Client: The target is the minor capsid protein from Hominifimenecus microfluidus: MRANSRIRINNGRLRQLTQASIRALEQTAEALHTEEVQAQVMPFDTGNLQNDSTFVDTEQSSKGTVSLVNATPYARRLYYHPEYEFQKDENPNAGAAWHEPWMAGGKKQKFAKNAFKEFYRREAGV

The starting minibinder is: DDDSGNLYLFLQRGIVKNKDGSLELRLRLIQADKKEPEKKVIKKVKKEEEKDEDADYNVFLIKN

Predicted complex (target, then binder):
Amino acid sequence: MRANSRIRINNGRLRQLTQASIRALEQTAEALHTEEVQAQVMPFDTGNLQNDSTFVDTEQSSKGTVSLVNATPYARRLYYHPEYEFQKDENPNAGAAWHEPWMAGGKKQKFAKNAFKEFYRREAGV
Amino acid sequence: DDDSGNLYLFLQRGIVKNKDGSLELRLRLIQADKKEPEKKVIKKVKKEEEKDEDADYNVFLIKN
Repeated sequence: MRANSRIRINNGRLRQLTQASIRALEQTAEALHTEEVQAQVMPFDTGNLQNDSTFVDTEQSSKGTVSLVNATPYARRLYYHPEYEFQKDENPNAGAAWHEPWMAGGKKQKFAKNAFKEFYRREAGV
Repeated sequence: DDDSGNLYLFLQRGIVKNKDGSLELRLRLIQADKKEPEKKVIKKVKKEEEKDEDADYNVFLIKN
């Protein structure tokens, strides 16, 4: 028999916490999206990457996964090539590795955990 | 299974490289039944090298 989610065994309390945590996770990803746009760190020529092809994907949020997606066919190439010359007319801080400030070791590494904590408090009513 | 319905959440961050050239900053919630695993989570992350080596996983106590 296939493995079932044990979340169903714990019913009421666990479902409530999962809903609050899922909403907080989604809100955290949206906050990261806004943060990175406002920090002007993404490659920007016509805005196709940042404005047209960067979004929060919540399709798997019920399973506890949310992504900030850079959906162009060239995003991965730009992310890993800091030696490229990036136009800086619109985004003065444009460059590779634009997520790194918000990840471990980055200057803003605490932002995501602080945002999640606050959003969760709001969603769970604490 | 905790003894009072207390749950601990860990927020994991990672970069996902897709074959079509797109990229994702992926956030995952990991539920645990213990508060202590922060050290174990740190060891796990350090083994992977490319992830949260400075223990960006935070434990959030969720009470009944």

Consultant: Every structure and binding effect discussed here is inferred by computation rather than measured.

Client: Would the binder bind better or worse after Glu24→Lys and Arg28→Val?

Consultant: Neither, it is predicted to be similar. Both sit on the binder's third strand. Glu24 hydrogen-bonds to target Ser67 and rests against Val69, while Arg28 grazes target Gly64 and Thr65. Neither replacement holds a contact, and the binder docks differently, so the contacts don't explain the tie. The starting design remains the template, the best so far.

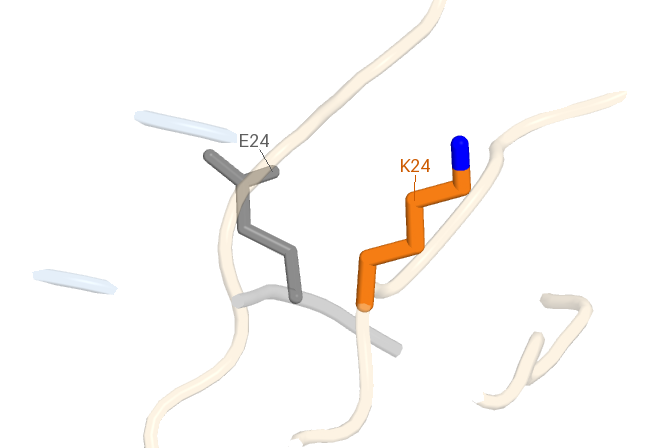
Glu24→Lys, with the old binder laid onto the new pose, the old side chain gray and the new orange; target residues, blue in close-ups, are too distant to draw. These views use one predicted model apiece and draw its polar contacts as dashes; the description keeps to bonds found in a majority of the models.

Client: Suppose someone swaps in Arg13→His and Ile62→Ser. Would that be an upgrade for binding?

Consultant: No, a predicted downgrade. Binder Arg13, in a loop, hydrogen-bonds to the target backbone at Trp102 and Gln109; histidine bonds at Ala104 instead. Near the binder's end, serine gives up Ile62's hydrophobic contacts with target Leu17 and Tyr120. The binder shifts, and its Phe60 leaves target Phe116 and Lys117. Either mutation could be responsible.

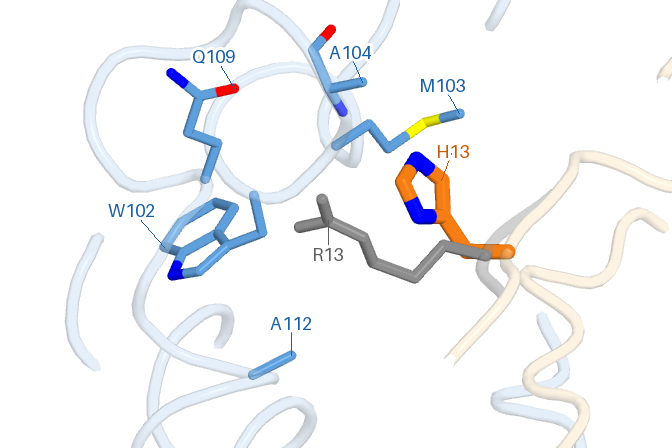
Arg13→His, with target Trp102, Met103, Ala104 and Gln109.

Client: Would Leu27→Gln with Phe60→Gly be a step backward for this binder?

Consultant: Yes, modelled binding worsens. Binder Leu27 nestles against target helix residues Leu25, Thr28, Ala29 and Leu32, and its backbone pairs with target Val66. In the new orientation, glutamine meets only target Phe116. Glycine removes the fourth strand's ring from target Phe116 and Lys117. Lost hydrophobic packing is a plausible cause.

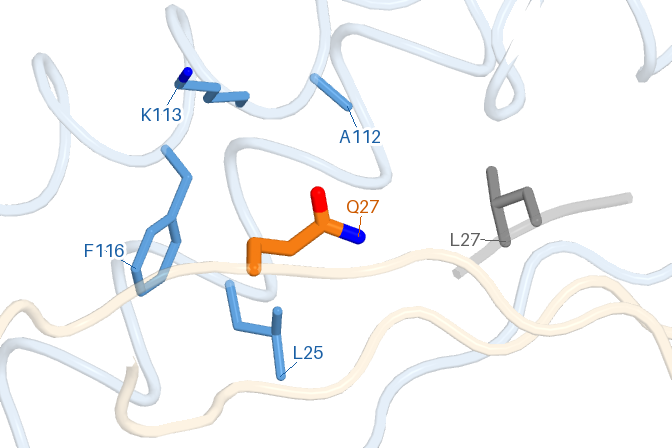
Leu27→Gln, with the old binder overlaid on the new pose, near target Leu25, Ala112, Lys113 and Phe116.

Client: Is binding better or worse after Leu23→Ser and Phe60→Asp?

Consultant: Neither, it is expected to be similar. Binder Leu23, on the third strand, pairs its backbone with target Asn70 and lies against Arg76, Tyr79 and Trp98. Those contacts vanish, as do Phe60's, and the binder settles differently. Such losses leave the tie unexplained, so it is weak evidence that either position is dispensable.

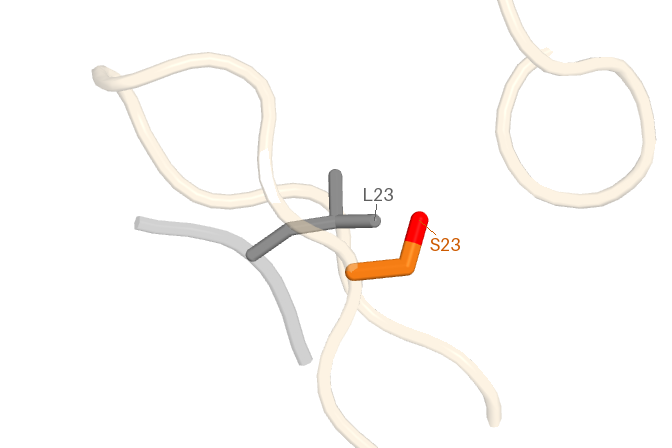
Leu23→Ser, with the old binder superimposed on the new pose and no target residue in range.

Client: Would swapping in Arg26→Gln and Asn64→Asp be an upgrade?

Consultant: No, more of a wash in the predictions. Third-strand Arg26 leans on target Thr65, whereas glutamine only brushes target Phe116 in a different docking arrangement. The binder's last residue loses its faint contact with target Arg13. Neither mutation is kept.

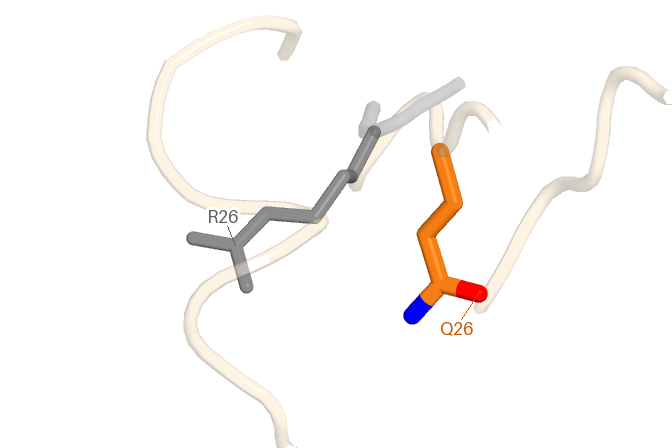
Arg26→Gln, with the old binder laid over the new pose and no target residue near enough to show.

Client: Would Lys17→Asp with Asp56→Gln set the binder back?

Consultant: Yes, predicted binding weakens. Lys17, on the second strand, lies against target Arg76 and Tyr80. Aspartate keeps both and adds a hydrogen bond to that tyrosine, while the binder shifts and its loop residue 56 nearly loses target Ala104. An acid beside arginine looks attractive, so the contacts offer no clear explanation.

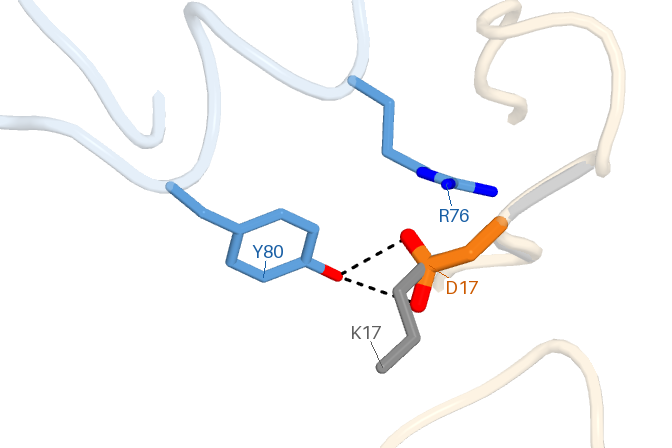
Lys17→Asp beside target Arg76 and Tyr80.

Client: Would the design bind better or worse with Asp54→Leu and Phe60→Gln?

Consultant: Worse, according to the predictions. Binder loop residue 54 lets go of target Ala104, and glutamine fails to replace Phe60 against target Phe116 and Lys117. A ring suits that aromatic neighbour and the lysine's hydrocarbon stem, but the earlier tie involving Phe60→Asp cautions against blaming its removal alone.

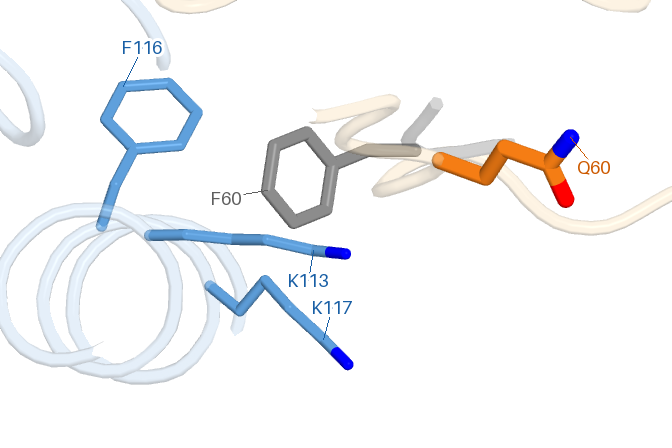
Phe60→Gln, with target Lys113, Phe116 and Lys117.

Client: Suppose the binder takes Gly14→Val and Ile15→Leu. Is that an upgrade?

Consultant: No, computed binding is about level. In this binder loop, Gly14 skims target Met103, and Ile15 sits against target His99 and Met103. The binder adopts another pose in which neither new residue has a lasting contact, which doesn't account for the even result.

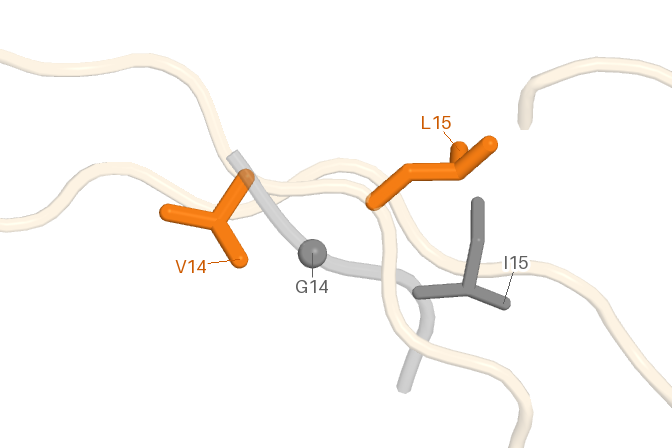
Ile15→Leu and Gly14→Val, with the old binder overlaid on the new pose and the target out of range.

Client: Would Glu24→Asn with Leu25→Ile be a step backward?

Consultant: Yes, binding is predicted to worsen. Asparagine keeps target Val69 but loses the hydrogen bond to Ser67. Isoleucine preserves binder Leu25's backbone pairing with target Leu68 and its contacts with His99 and Met103, adding packing against Leu68. Nearby, binder Leu23 loses target Arg76. The losses along this strand may outweigh the gain.

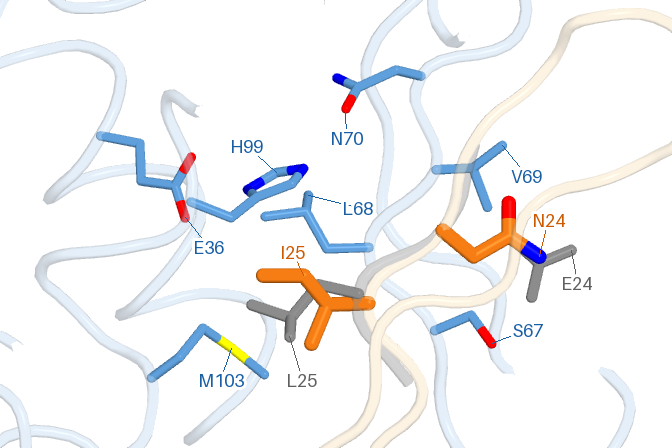
Leu25→Ile and Glu24→Asn, with target Ser67, Leu68, Val69, His99 and Met103.

Client: Better or worse after Leu11→Arg and Leu25→Phe?

Consultant: Worse, as modelled. Phenylalanine keeps the old contacts and also reaches target Leu32 and Trp102. On the first strand, however, arginine loses Leu11's contact with target Ala112. As the binder shifts, its Tyr8 and Phe10 gain contacts while its Leu9 and Arg13 lose some. Extra packing in one place may come at a cost elsewhere.

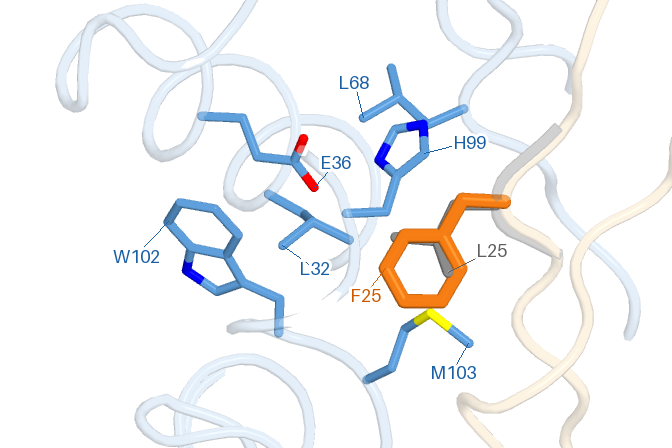
Leu25→Phe among target Leu32, Leu68, His99, Trp102 and Met103.

Client: Suppose someone puts in Leu11→Pro and Lys17→Arg. Would binding get an upgrade?

Consultant: No, the prediction is a wash. Proline touches target Lys113 and Phe116 as well as Ala112, and arginine keeps lysine's place against target Arg76 and Tyr80. A shift adds hydrogen bonds along the third strand but costs binder Phe60 and Ile62 packing, so the changes may cancel. The template is still the starting design.

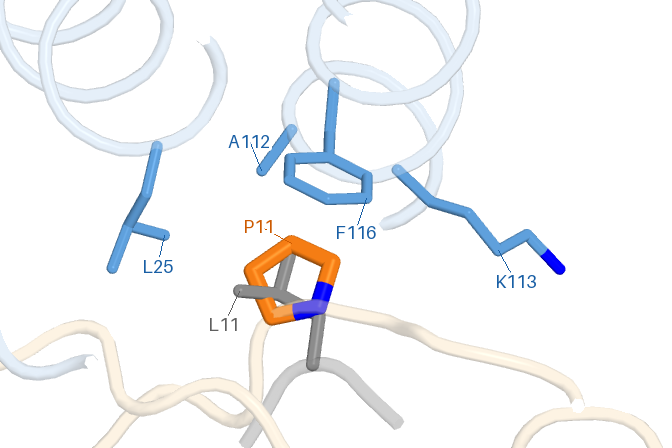
Leu11→Pro, with target Leu25, Ala112, Lys113 and Phe116.

Client: Would Ile15→Pro with Leu23→Ile be a step backward?

Consultant: No, a predicted step forward, and this becomes the template. Binder residue 15 moves from target His99 and Met103 to Tyr79 and Tyr80; proline rings often stack well on aromatics. Ile23 retains the backbone bond to target Asn70 and the contacts with Arg76, Tyr79 and Trp98, and now also presses against Asn70. The binder shifts, bringing its Leu7 onto target Phe116 and Tyr120 while its Leu9 moves to Ala112. Neither mutation can be credited separately.

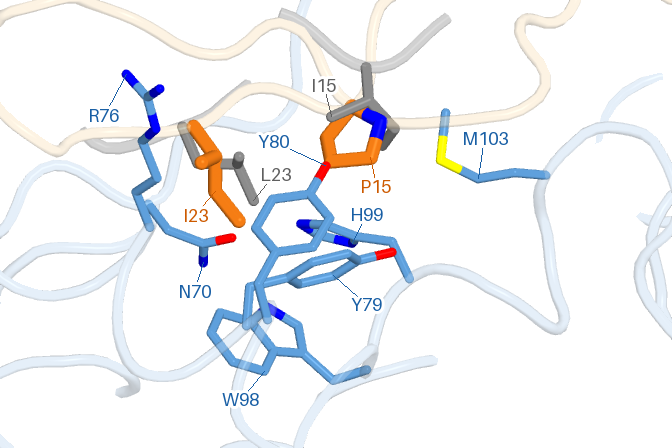
Leu23→Ile and Ile15→Pro, with target Asn70, Arg76, Tyr79, Tyr80 and Trp98.

Client: Would this template bind better or worse after Ile23→Glu and Gln31→Glu?

Consultant: Far worse, by prediction. Binder position 23 loses all its contacts. Further along the strand, Gln31's backbone pairing and packing with target Arg15 give way to a faint touch on Tyr80 in a different pose. Placing a charge in isoleucine's partly aromatic niche is probably costly, though both mutations may contribute.

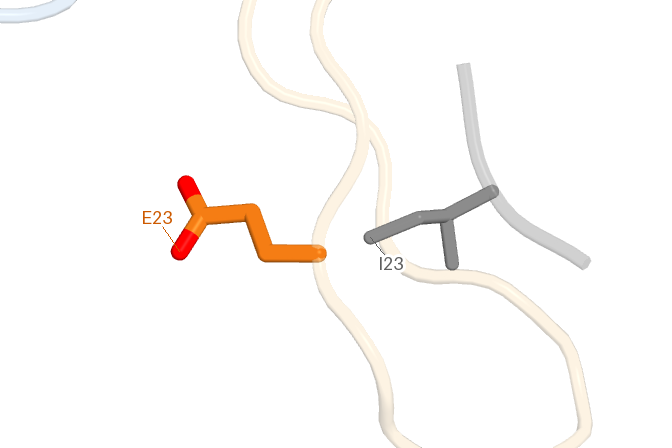
Ile23→Glu, with the old binder laid onto the new pose and no target residue nearby.

Client: Suppose Pro15→Ala and Ile23→Asp go in. Is that an upgrade?

Consultant: No, a large predicted downgrade. Alanine leaves the two target tyrosines for Arg76. Aspartate forms a salt bridge with that same arginine, but the binder is reoriented and its residue 23 loses target Asn70, Tyr79 and Trp98. The charge pair seems a poor substitute for strand pairing and nonpolar packing.

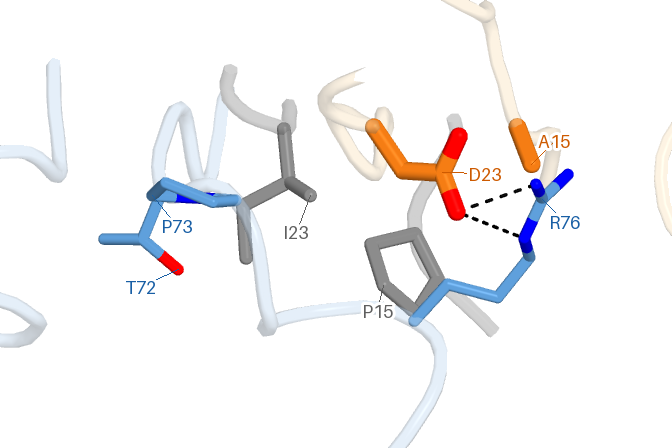
Ile23→Asp and Pro15→Ala, with the old binder overlaid on the new pose, near target Thr72, Pro73 and Arg76.

Client: Would Gln12→Arg with Asn58→Ser move the binder backward?

Consultant: No, forward in predicted binding, and both mutations join the template. On the first strand, arginine keeps glutamine's backbone bond to target Ala104. On the fourth, serine, like asparagine, touches target Ala104 and hydrogen-bonds to Gln109. Binder Lys63 loses target Tyr120. These contacts don't reveal why the design improves.

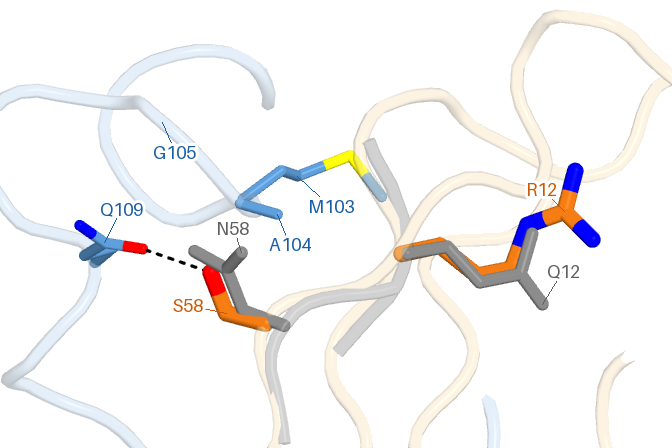
Asn58→Ser and Gln12→Arg, with target Met103, Ala104, Gly105 and Gln109.

Client: On this updated template, is binding better or worse with Ile23→Glu and Gln31→Glu?

Consultant: Again it is computed to be far worse. The binder docks differently, its Glu23 holds none of isoleucine's contacts, and its Glu31 abandons target Arg15, merely grazing Met103. The newly adopted mutations do not rescue this pair.

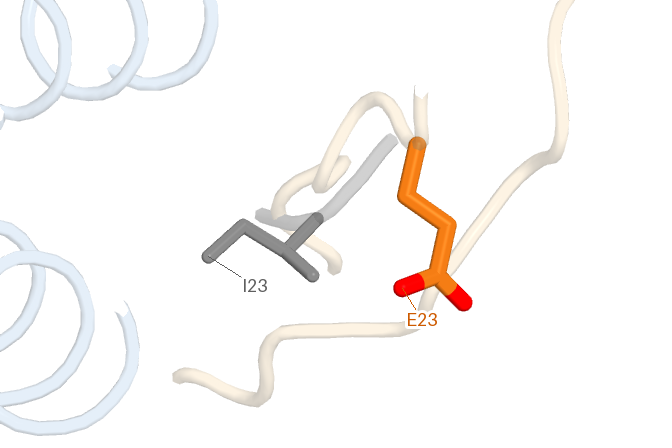
Ile23→Glu, with the old binder superimposed on the new pose and no target residue close enough to draw.

Client: Suppose someone swaps in Arg28→Tyr and Glu49→Asn. Would that be an upgrade?

Consultant: Yes, a predicted upgrade, making this the template. Binder Arg28 only skims target Lys63, Gly64 and Thr65, whereas tyrosine rests against Thr65. Asn49, in the binder's helix, brushes that threonine where glutamate has no stable contact. Binder Arg26 gains a hydrogen bond to target Ser67, while binder Asp54 loses one to target Tyr80. The ring may cover the target strand better, but its effect isn't isolated.

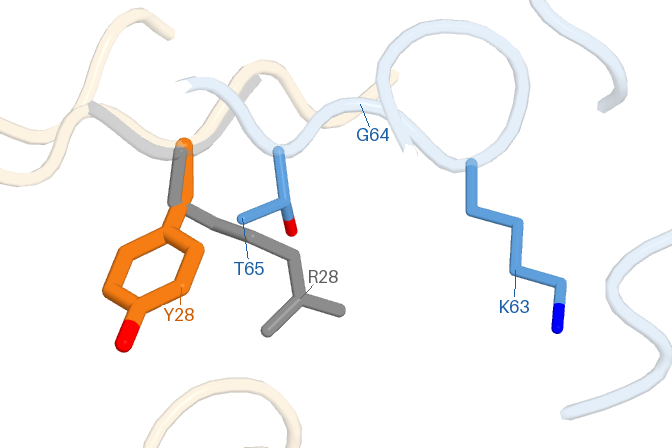
Arg28→Tyr beside target Lys63, Gly64 and Thr65.

Client: Would Leu27→Lys with Tyr28→Glu be a step backward?

Consultant: Yes, expected binding falls sharply. Binder position 27 loses its packing against target Leu25, Leu32 and Val66, along with its backbone pairing, and position 28 loses target Thr65. The pose changes. Lysine's charge probably suits that hydrophobic patch poorly, consistent with the earlier decline involving polar glutamine there.

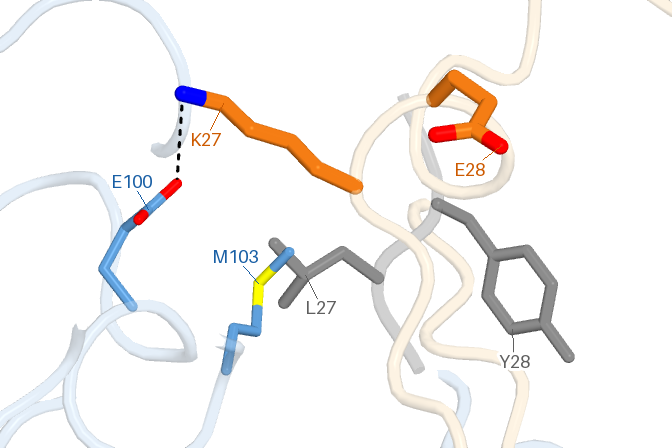
Leu27→Lys and Tyr28→Glu, with the old binder laid onto the new pose, near target Glu100 and Met103.

Client: Which design is best overall?

Consultant: The one carrying Gln12→Arg, Ile15→Pro, Leu23→Ile, Arg28→Tyr, Glu49→Asn and Asn58→Ser. It is predicted to bind far better than the start, with a confidently modelled interface: DDDSGNLYLFLRRGPVKNKDGSIELRLYLIQADKKEPEKKVIKKVKKENEKDEDADYSVFLIKN

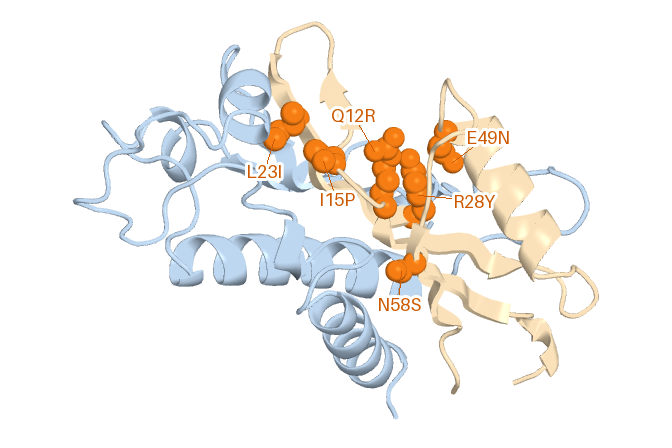
The whole final complex, with the target pale blue, the binder pale orange and side chains that differ from the start as orange spheres.

Client: What does this target want from a binder?

Consultant: The predictions favor an extended strand whose positions 23, 25, 27, 29 and 31 pair with the target backbone at Asn70, Leu68, Val66, Gly64 and Arg15. Its favored side chains are largely aliphatic: Ile23 against target Tyr79 and Trp98, Leu25 against target His99 and Met103, and Leu27 and Leu29 around target Leu25.

Around that strand, they favor binder Pro15 by the target tyrosines, Tyr28 over target Thr65, a hydrogen-bonding residue at 58 for target Gln109, and hydrophobic residues at 7, 60 and 62 along the target helix bearing Phe116. Because mutations come in pairs, these individual preferences are inferences.

They argue most strongly against acids at binder position 23, even when a salt bridge forms, and against polar or charged residues at 27.